# A nanobody interface with a Methanohalophilus acyltransferase

The starting design was a 115-residue nanobody directed at an acyltransferase from Methanohalophilus, possibly a single domain of that enzyme.

Target sequence: MRGVNIGNNVYVGYDVVFDRIHPELITVGDYSEIGDKCIISAHSRGTLTTRHAYPRKMEPIEIGSGVSITPGCIIIQGVTIGNDSIIGVGSVVSRDIPPNSLAMGYPARVIKKIGKEEQDKES

Starting nanobody: QVQLVESGGGLVQAGGSLRLSCAASGFTYPPGFMYWYRQAPGKEREWVAAINLRGDVTEYADSVKGRFTISRDNAKNTVYLQMNSLKPEDTAVYYCYVTQARKYWGQGTQVTVSA

Computed backbone of the complex, before any changes:
């Protein structure tokens, strides 16, 4: 119960790893789903010999409402995913994803907007 | 505890400008994306603009692109909407919106654009 800030009607798949040290920095909005084997890590750091180049980072992750994060994705510290976006299978999300977007890749890039116009036509 | 408070609405003639503000408080850390929505009488609420925490990702509805500019001041936890070249069809109640784990809406500020 403590740790991750999870909204209502959120699905979390098997073997999802939320940051064990700072789960309180992770937020998942209502109606979102996180596929199996995703890693959501709100911190990182270098070793003693590399931290001059890779200092400790501890930054919130905000996954919006209605977001679909498909299986095998990695979300790193400081990333915000806007509402109603889809993250494609196996993506590494290292930058913010705007709302209403399909993003995928290593690193994830926006492929297209999934816009309300297409939703209106199908409803 | 969590509050979003809009201000800056009012009456303006077509072609004029207004700047809306939304002050956020009560969050344990700054909201990532902050959004503006609007609702005209008799219409569904519609998205207007969004900005991420760093301010380097902005998005606009097609109907306002080029006329409206979203910005934020993280020291004040405040998001702004600069509305230029206003048209009567921009008349609406404008709402600030944030989602972290829950949906948070402001009370709204009325913008009225006269012909």
């Amino acid at each position: 119960m403590r740790g991750v800030n999870i909204g209502n009607n959120v699905y979390v798949g098997y073997d999802v790893v939320f940051d064990r040290i700072h789960p309180e920095l992770i937020t998942v909005g209502d109606y979102s789903e996180i596929g199996d084997k995703c890693i959501i890590s709100a911190h990182s750091r270098g070793t003693l010999t590399t931290r001059h180049a890779y200092p400790r980072k501890m930054e919130p992750i905000e996954i919006g409402s209605g977001v679909s994060i498909t299986p095998g994705c990695i979300i790193i510290q400081g990333v915000t995913i806007g509402n109603d976006s889809i993250i494609g299978v196996g993506s590494v999300v290292s930058r913010d994803i705007p709302p209403n977007s399909l993003a995928m890749g290593y690193p994830a890039r926006v492929i297209k907007k999934i816009g309300k116009e297409e939703q209106d036509k199908e409803s | 505890q969590v509050q979003l408070v809009e201000s800056g609405g009012g009456l303006v003639q077509a072609g004029g400008s207004l700047r809306l503000s939304c002050a956020a408080s009560g969050f344990t850390y700054p909201p990532g994306f902050m959004y503006w929505y609007r609702q005209a009488p008799g219409k569904e609420r519609e998205w207007v603009a969004a900005i991420n925490l760093r301010g380097d990702v902005t998005e606009y509805a097609d109907s306002v692109k080029g006329r409206f500019t979203i910005s934020r001041d993280n020291a004040k936890n405040t998001v702004y909407l600069q509305m230029n070249s206003l048209k009567p069809e921009d008349t609406a109640v404008y709402y600030c919106y944030v989602t972290q784990a829950r949906k948070y809406w402001g009370q709204g500020t009325q913008v009225t654009v006269s012909a």

All structures and binding changes described here were computed, and none was observed experimentally. Numbering is sequential along each chain rather than by an antibody scheme.

The nanobody engaged a site made mostly of loops. In CDR1, Phe33 lay against target residues 80–82 and 97–99, while Tyr35 hydrogen-bonded to the backbone of target Asn83. CDR2 met target Asp96, Pro98 and Lys113, and CDR3 reached target Asn5, Thr27, Glu62 and Ser65. Each design was made from, and compared with, the best so far, called the template.

## The CDR2 edge

Replacing Glu59 with Asn in CDR2 was predicted to diminish binding. The glutamate had rested on target Pro98 and formed a salt bridge with target Lys113. The variant could not be placed reliably, but a shorter, neutral side chain would be expected to forfeit that charge pairing.

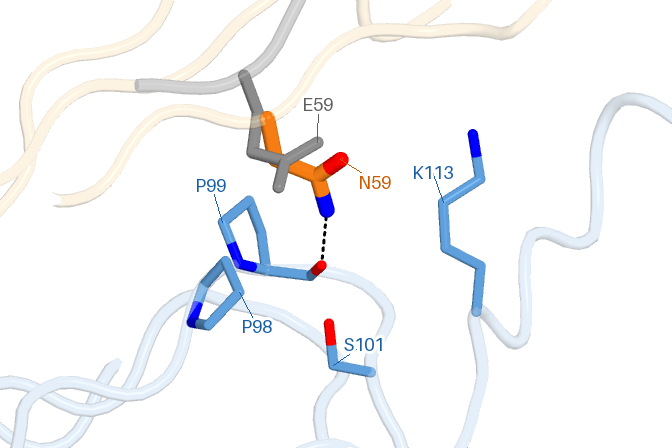
Glu59 to Asn near target Pro98 and Lys113, with the old side chain gray, the new one orange and target residues blue. Only one of the repeated predictions is pictured each time, with dashes for its possible hydrogen bonds; the text counts only contacts that most of the models share.

Asn52 to Val, also in CDR2, was disfavored by the calculation. Asparagine had hydrogen-bonded to target Asp96, which a valine side chain cannot do. The variant's position was uncertain, so this explanation remained an inference.

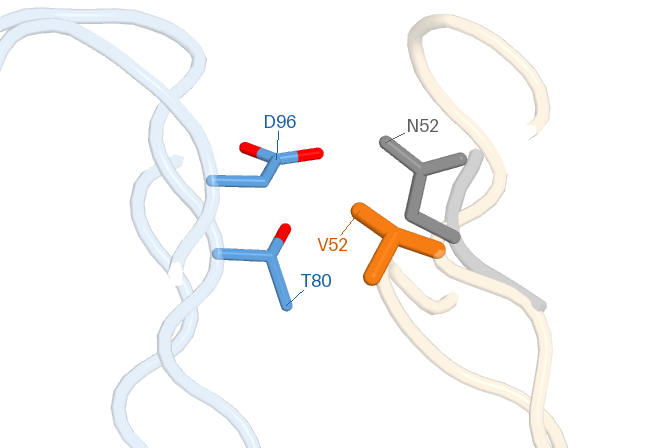
Asn52 to Val, laid onto the earlier design's pose, with target Thr80 and Asp96.

## CDR1 and the neighboring loops

Phe33 to Trp in CDR1, with Arg54 to Lys in CDR2, gave a large predicted gain. Tryptophan kept the phenylalanine's contacts and added hydrogen bonds with target Glu62, Thr80 and Ile97, several involving backbone atoms. Neither residue at position 54 engaged the target steadily. The larger ring with its NH donor was therefore the likelier cause, although it was not tested alone. This design became the template.

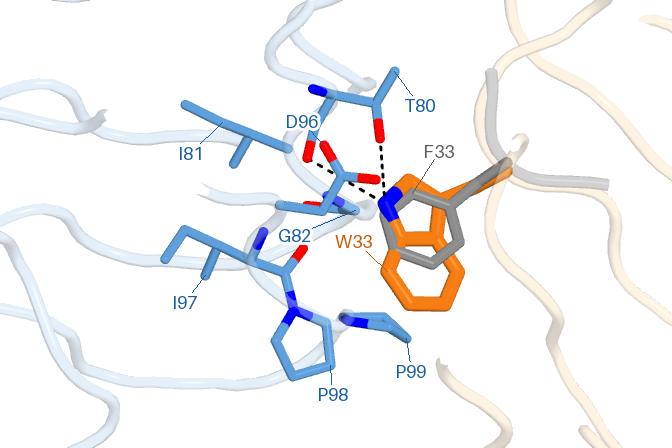
Phe33 to Trp among target Thr80, Ile81, Gly82, Ile97, Pro98 and Pro99.

Predicted affinity increased again with Tyr29 to Val in CDR1 and Arg102 to His in CDR3. Valine gave up a hydrogen bond to target Thr27 but stayed against target Pro60. Where arginine had only grazed the surface, histidine contacted target Gly7 and hydrogen-bonded to target Asp30. Their contributions could not be separated, and both were carried forward.

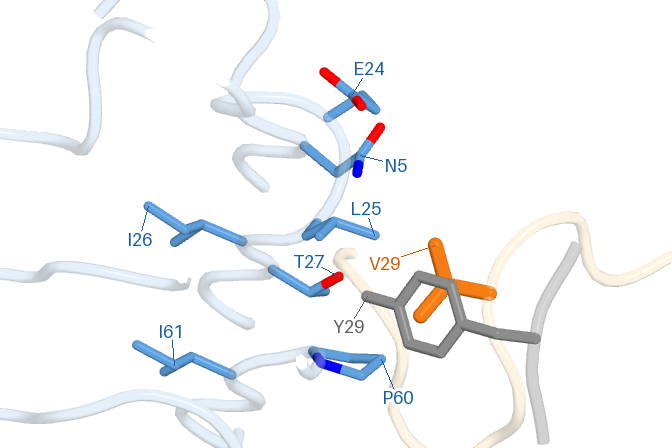
Tyr29 to Val beside target Thr27 and Pro60.

Combining Gly32 to Leu in CDR1 with Gln100 to Asn in CDR3 produced a large predicted loss. The glycine backbone had bonded to target Glu62, and the glutamine had leaned on target Thr27. No dependable binding arrangement emerged; added bulk at 32 or shorter reach at 100 could have been responsible.

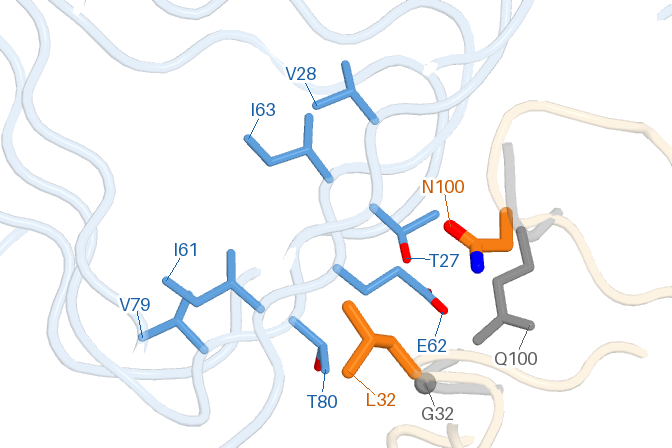
Gly32 to Leu and Gln100 to Asn, laid onto the earlier design's pose, near target Thr27, Glu62 and Thr80.

## Around CDR3 and CDR2

The calculation disfavored Lys103 to Tyr in CDR3. Lysine had loosely approached the acidic target residues Asp30, Asp120 and Glu122, whereas tyrosine settled against target Tyr31. The new ring contact apparently did not repay the loss of positive charge.

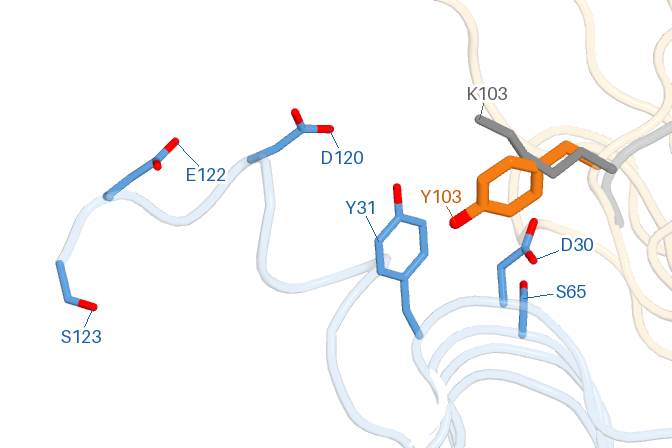
Lys103 to Tyr with target Asp30, Tyr31, Asp120 and Glu122.

With Asn52 to Arg in CDR2, predicted affinity decreased sharply. Arginine could in principle pair with the asparagine's partner, target Asp96, yet the complex could not be modelled with confidence. The side chain may have been too long for this spot.

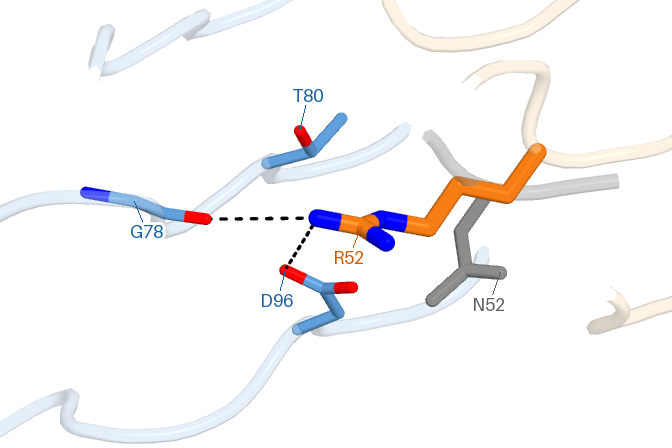
Asn52 to Arg near target Gly78, Thr80 and Asp96.

Ala50 to Gln in CDR2, together with Ala101 to Val in CDR3, was strongly disfavored. Glutamine pressed more closely on target Pro99. Valine kept the backbone bond to target Asp30 but traded target Ile6 for Asn5 and Thr27. The binder's Trp33, Tyr35 and His102 each lost some packing, suggesting that added bulk had shifted the interface.

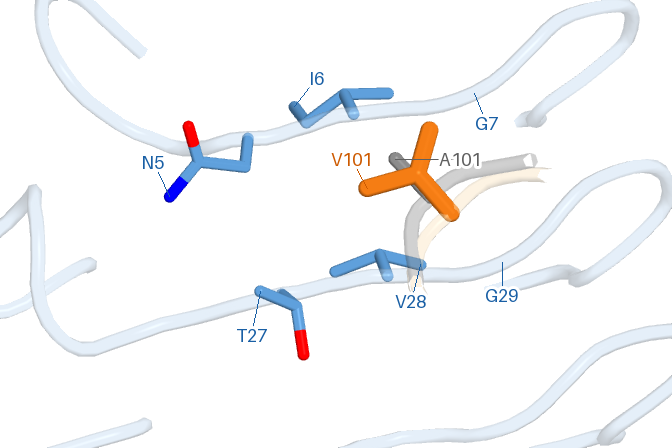
Ala101 to Val with target Asn5, Ile6 and Thr27.

A predicted loss followed Pro30 to Asn in CDR1 with Ala101 to His in CDR3. Position 30 had no stable target contact in either form. The new histidine touched target Asn5 and Ile6, but both position 101 and the binder's His102 lost their hydrogen bonds to target Asp30. The ring may have displaced CDR3, though removing proline could also have loosened CDR1.

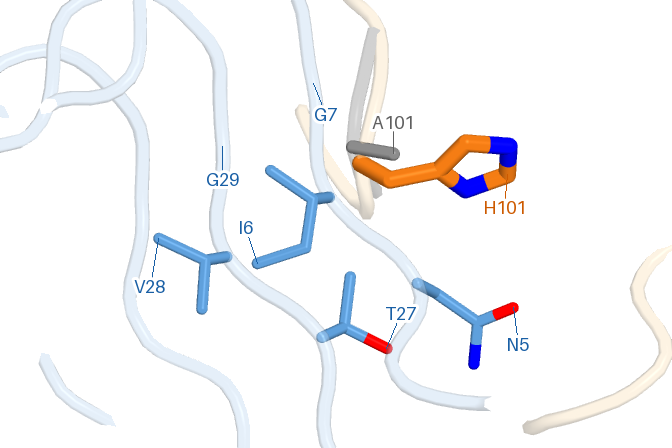
Ala101 to His beside target Asn5, Ile6 and Gly7.

Ala50 to Ser and Lys54 to Ala, both in CDR2, were together predicted to diminish binding. Position 50 still only brushed target Pro99, and position 54 remained unengaged. The contacts did not explain the result.

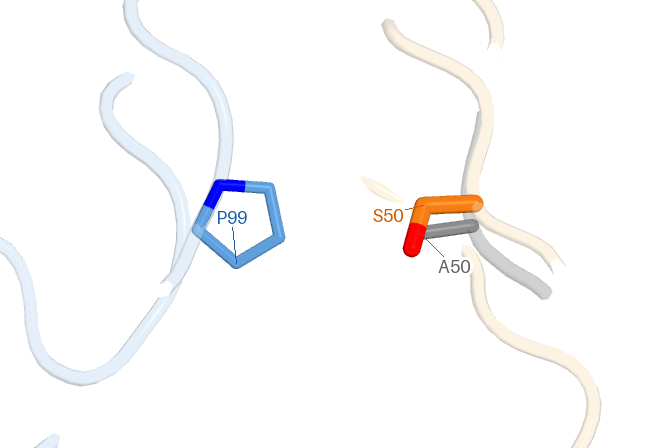
Ala50 to Ser next to target Pro99.

Tyr97 to Gln, at the base of CDR3, was predicted to boost binding and entered the template. Tyrosine had skimmed target Ser65 and Asn83, while glutamine made no persistent contact. Elsewhere, the binder's Gln100 bonded to target Glu62, the backbone of its Lys103 bonded to target Asp30, and its Asp56 no longer sat close to the like-charged target Asp96. The benefit thus appeared indirect.

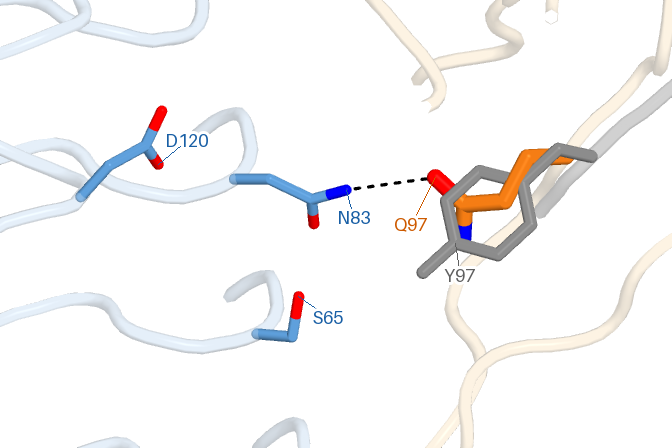
Tyr97 to Gln with target Ser65, Asn83 and Asp120.

The calculation also favored Ala101 to Asn in CDR3. In this template the alanine had no steady contact, and asparagine restored the backbone-to-backbone hydrogen bond with target Asp30, although the bonds just gained by the binder's Gln100 and Lys103 disappeared. Asparagine may have suited the local loop shape. The replacement was retained.

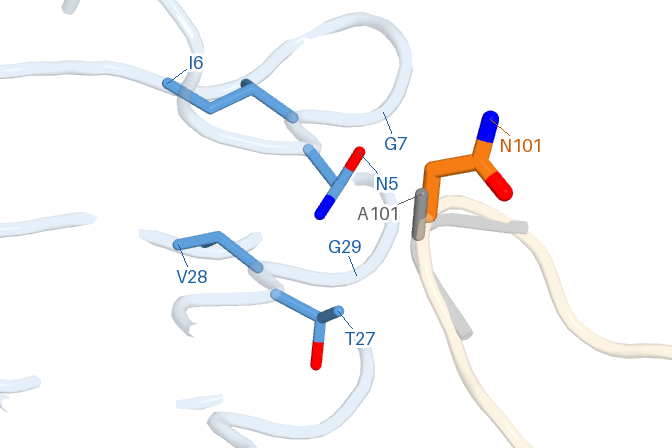
Ala101 to Asn near target Asn5, Ile6, Val28 and Gly29.

## The faces opposite target Asn83, Asp96 and Glu62

Tyr35 to Gln, on the CDR1 side, and His102 to Asn in CDR3 together caused a steep predicted loss. Tyrosine had bonded to the backbone of target Asn83 and lain against target Pro99, while histidine had bonded to target Asp30. The variant's placement was unreliable. Both amides could form hydrogen bonds but lacked the rings' packing surface.

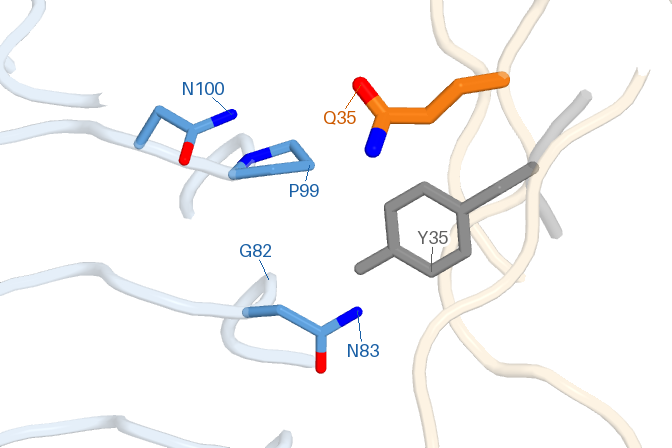
Tyr35 to Gln with target Gly82, Asn83 and Pro99.

Predicted affinity also fell sharply for Gly32 to Lys with Tyr35 to Asn, both on the CDR1 side. No convincing complex was obtained. Lysine might have crowded the backbone approach to target Glu62 despite its complementary charge, and asparagine was probably too short to span target Asn83 and Pro99.

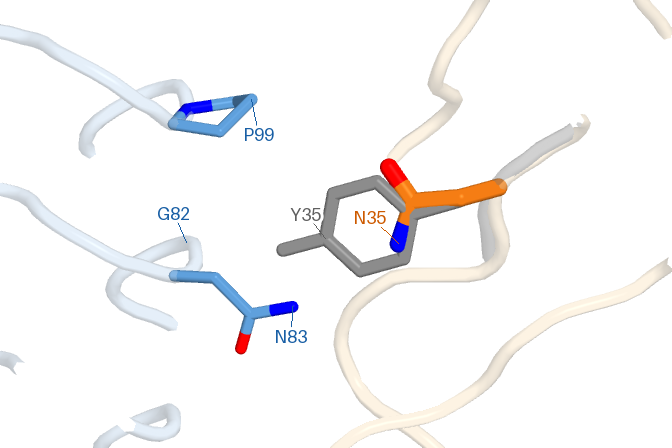
Tyr35 to Asn, laid onto the earlier design's pose, near target Asn83 and Pro99.

Leu53 to Glu in CDR2, paired with Gln97 to Gly in CDR3, was heavily disfavored. Leucine had made light contact with target Asp96, and glutamine by now hydrogen-bonded to target Asn83. With the binding geometry unresolved, charge repulsion and removal of that bond were both plausible causes.

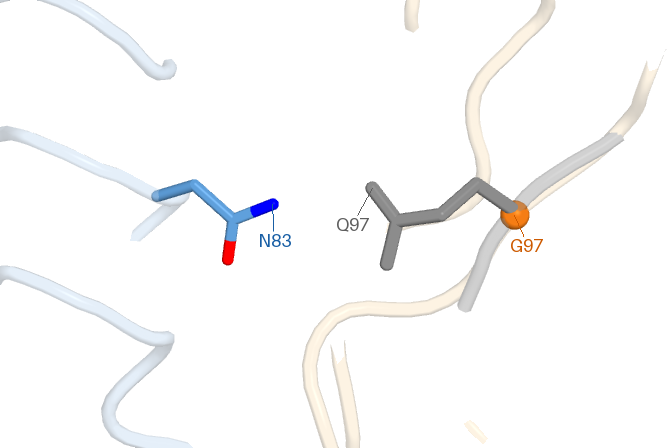
Gln97 to Gly, laid onto the earlier design's pose, with target Asn83.

Asn52 to Gln in CDR2 was predicted to diminish binding greatly. The hydrogen bond to target Asp96 survived, but the close packing did not. The binder's Trp33 lost its bonds to target Glu62 and the Thr80 backbone, despite new bonds elsewhere to target Asn83 and Ser65. Alongside the valine and arginine results, this suggested that position 52 needed both polarity and the right length.

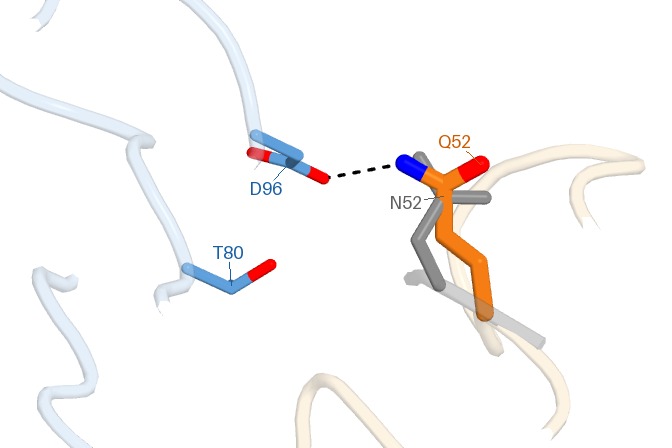
Asn52 to Gln beside target Thr80 and Asp96.

On its own, Gly32 to Leu in CDR1 brought a large predicted loss. Leucine preserved the backbone bond to target Glu62 and added contacts with target Pro60, Glu62 and Thr80. However, the adjacent Trp33 lost its hold on target Glu62, Ile81 and the Thr80 backbone. A bulky side chain here apparently unseated the tryptophan.

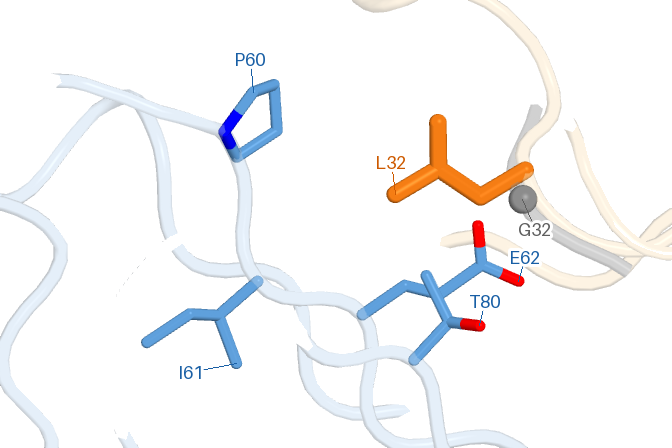
Gly32 to Leu among target Pro60, Glu62 and Thr80.

Predicted affinity decreased with Val29 to Asp in CDR1. Both residues touched target Pro60, and the binder's Gln100 regained its bond to target Glu62. A carboxylate was presumably less suited than valine to the nonpolar proline ring.

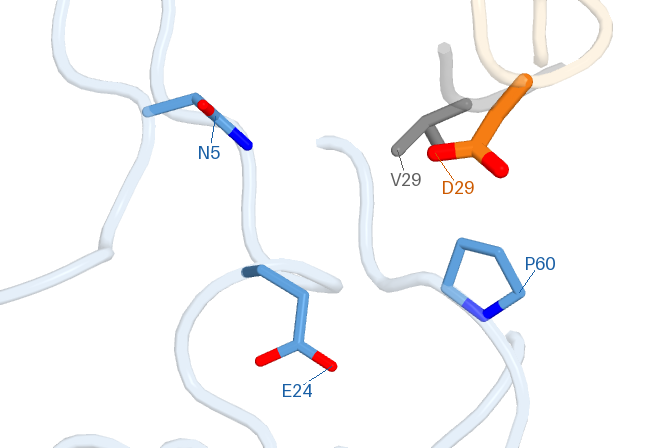
Val29 to Asp near target Asn5, Glu24 and Pro60.

## The interface as a whole

The best design carried Val29, Trp33, Lys54, Gln97, Asn101 and His102. Its interface was modelled with confidence, and its predicted binding was far stronger than that of the starting design.

Final nanobody: QVQLVESGGGLVQAGGSLRLSCAASGFTVPPGWMYWYRQAPGKEREWVAAINLKGDVTEYADSVKGRFTISRDNAKNTVYLQMNSLKPEDTAVYYCQVTQNHKYWGQGTQVTVSA

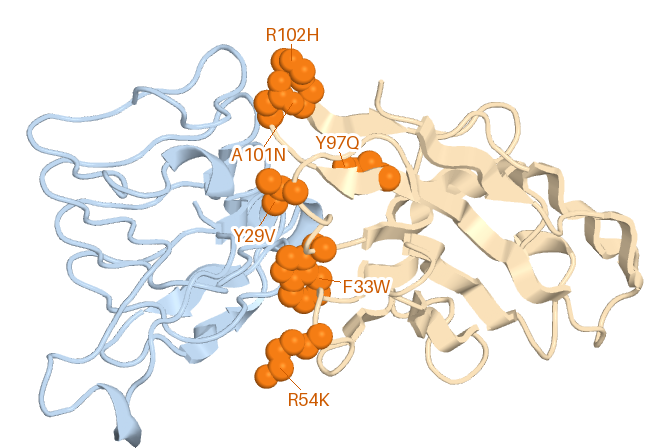
The final complex, with the target pale blue, the binder pale orange and side chains differing from the start as orange spheres.

The predictions favored an aromatic center: Trp33 covering target residues 80–82 and 97–99, with Tyr35 reaching target Asn83 and Pro99. Around it they favored glycine at 32, an uncharged residue at 29 against target Pro60, the short amide of Asn52 at target Asp96, and acidic Glu59 opposite target Lys113. In CDR3, they favored Gln97 near target Asn83, Asn101 and His102 at target Asp30, and a positive charge at 103.

The calculation disfavored bulk at 32 and longer or nonpolar side chains at 52. Designs that enlarged Ala50, placed Val or His at 101, or removed the ring at 35 also lost predicted affinity, though each carried a second replacement. Extra contacts generally did not pay when they disturbed Trp33 or the bonds to target Asp30.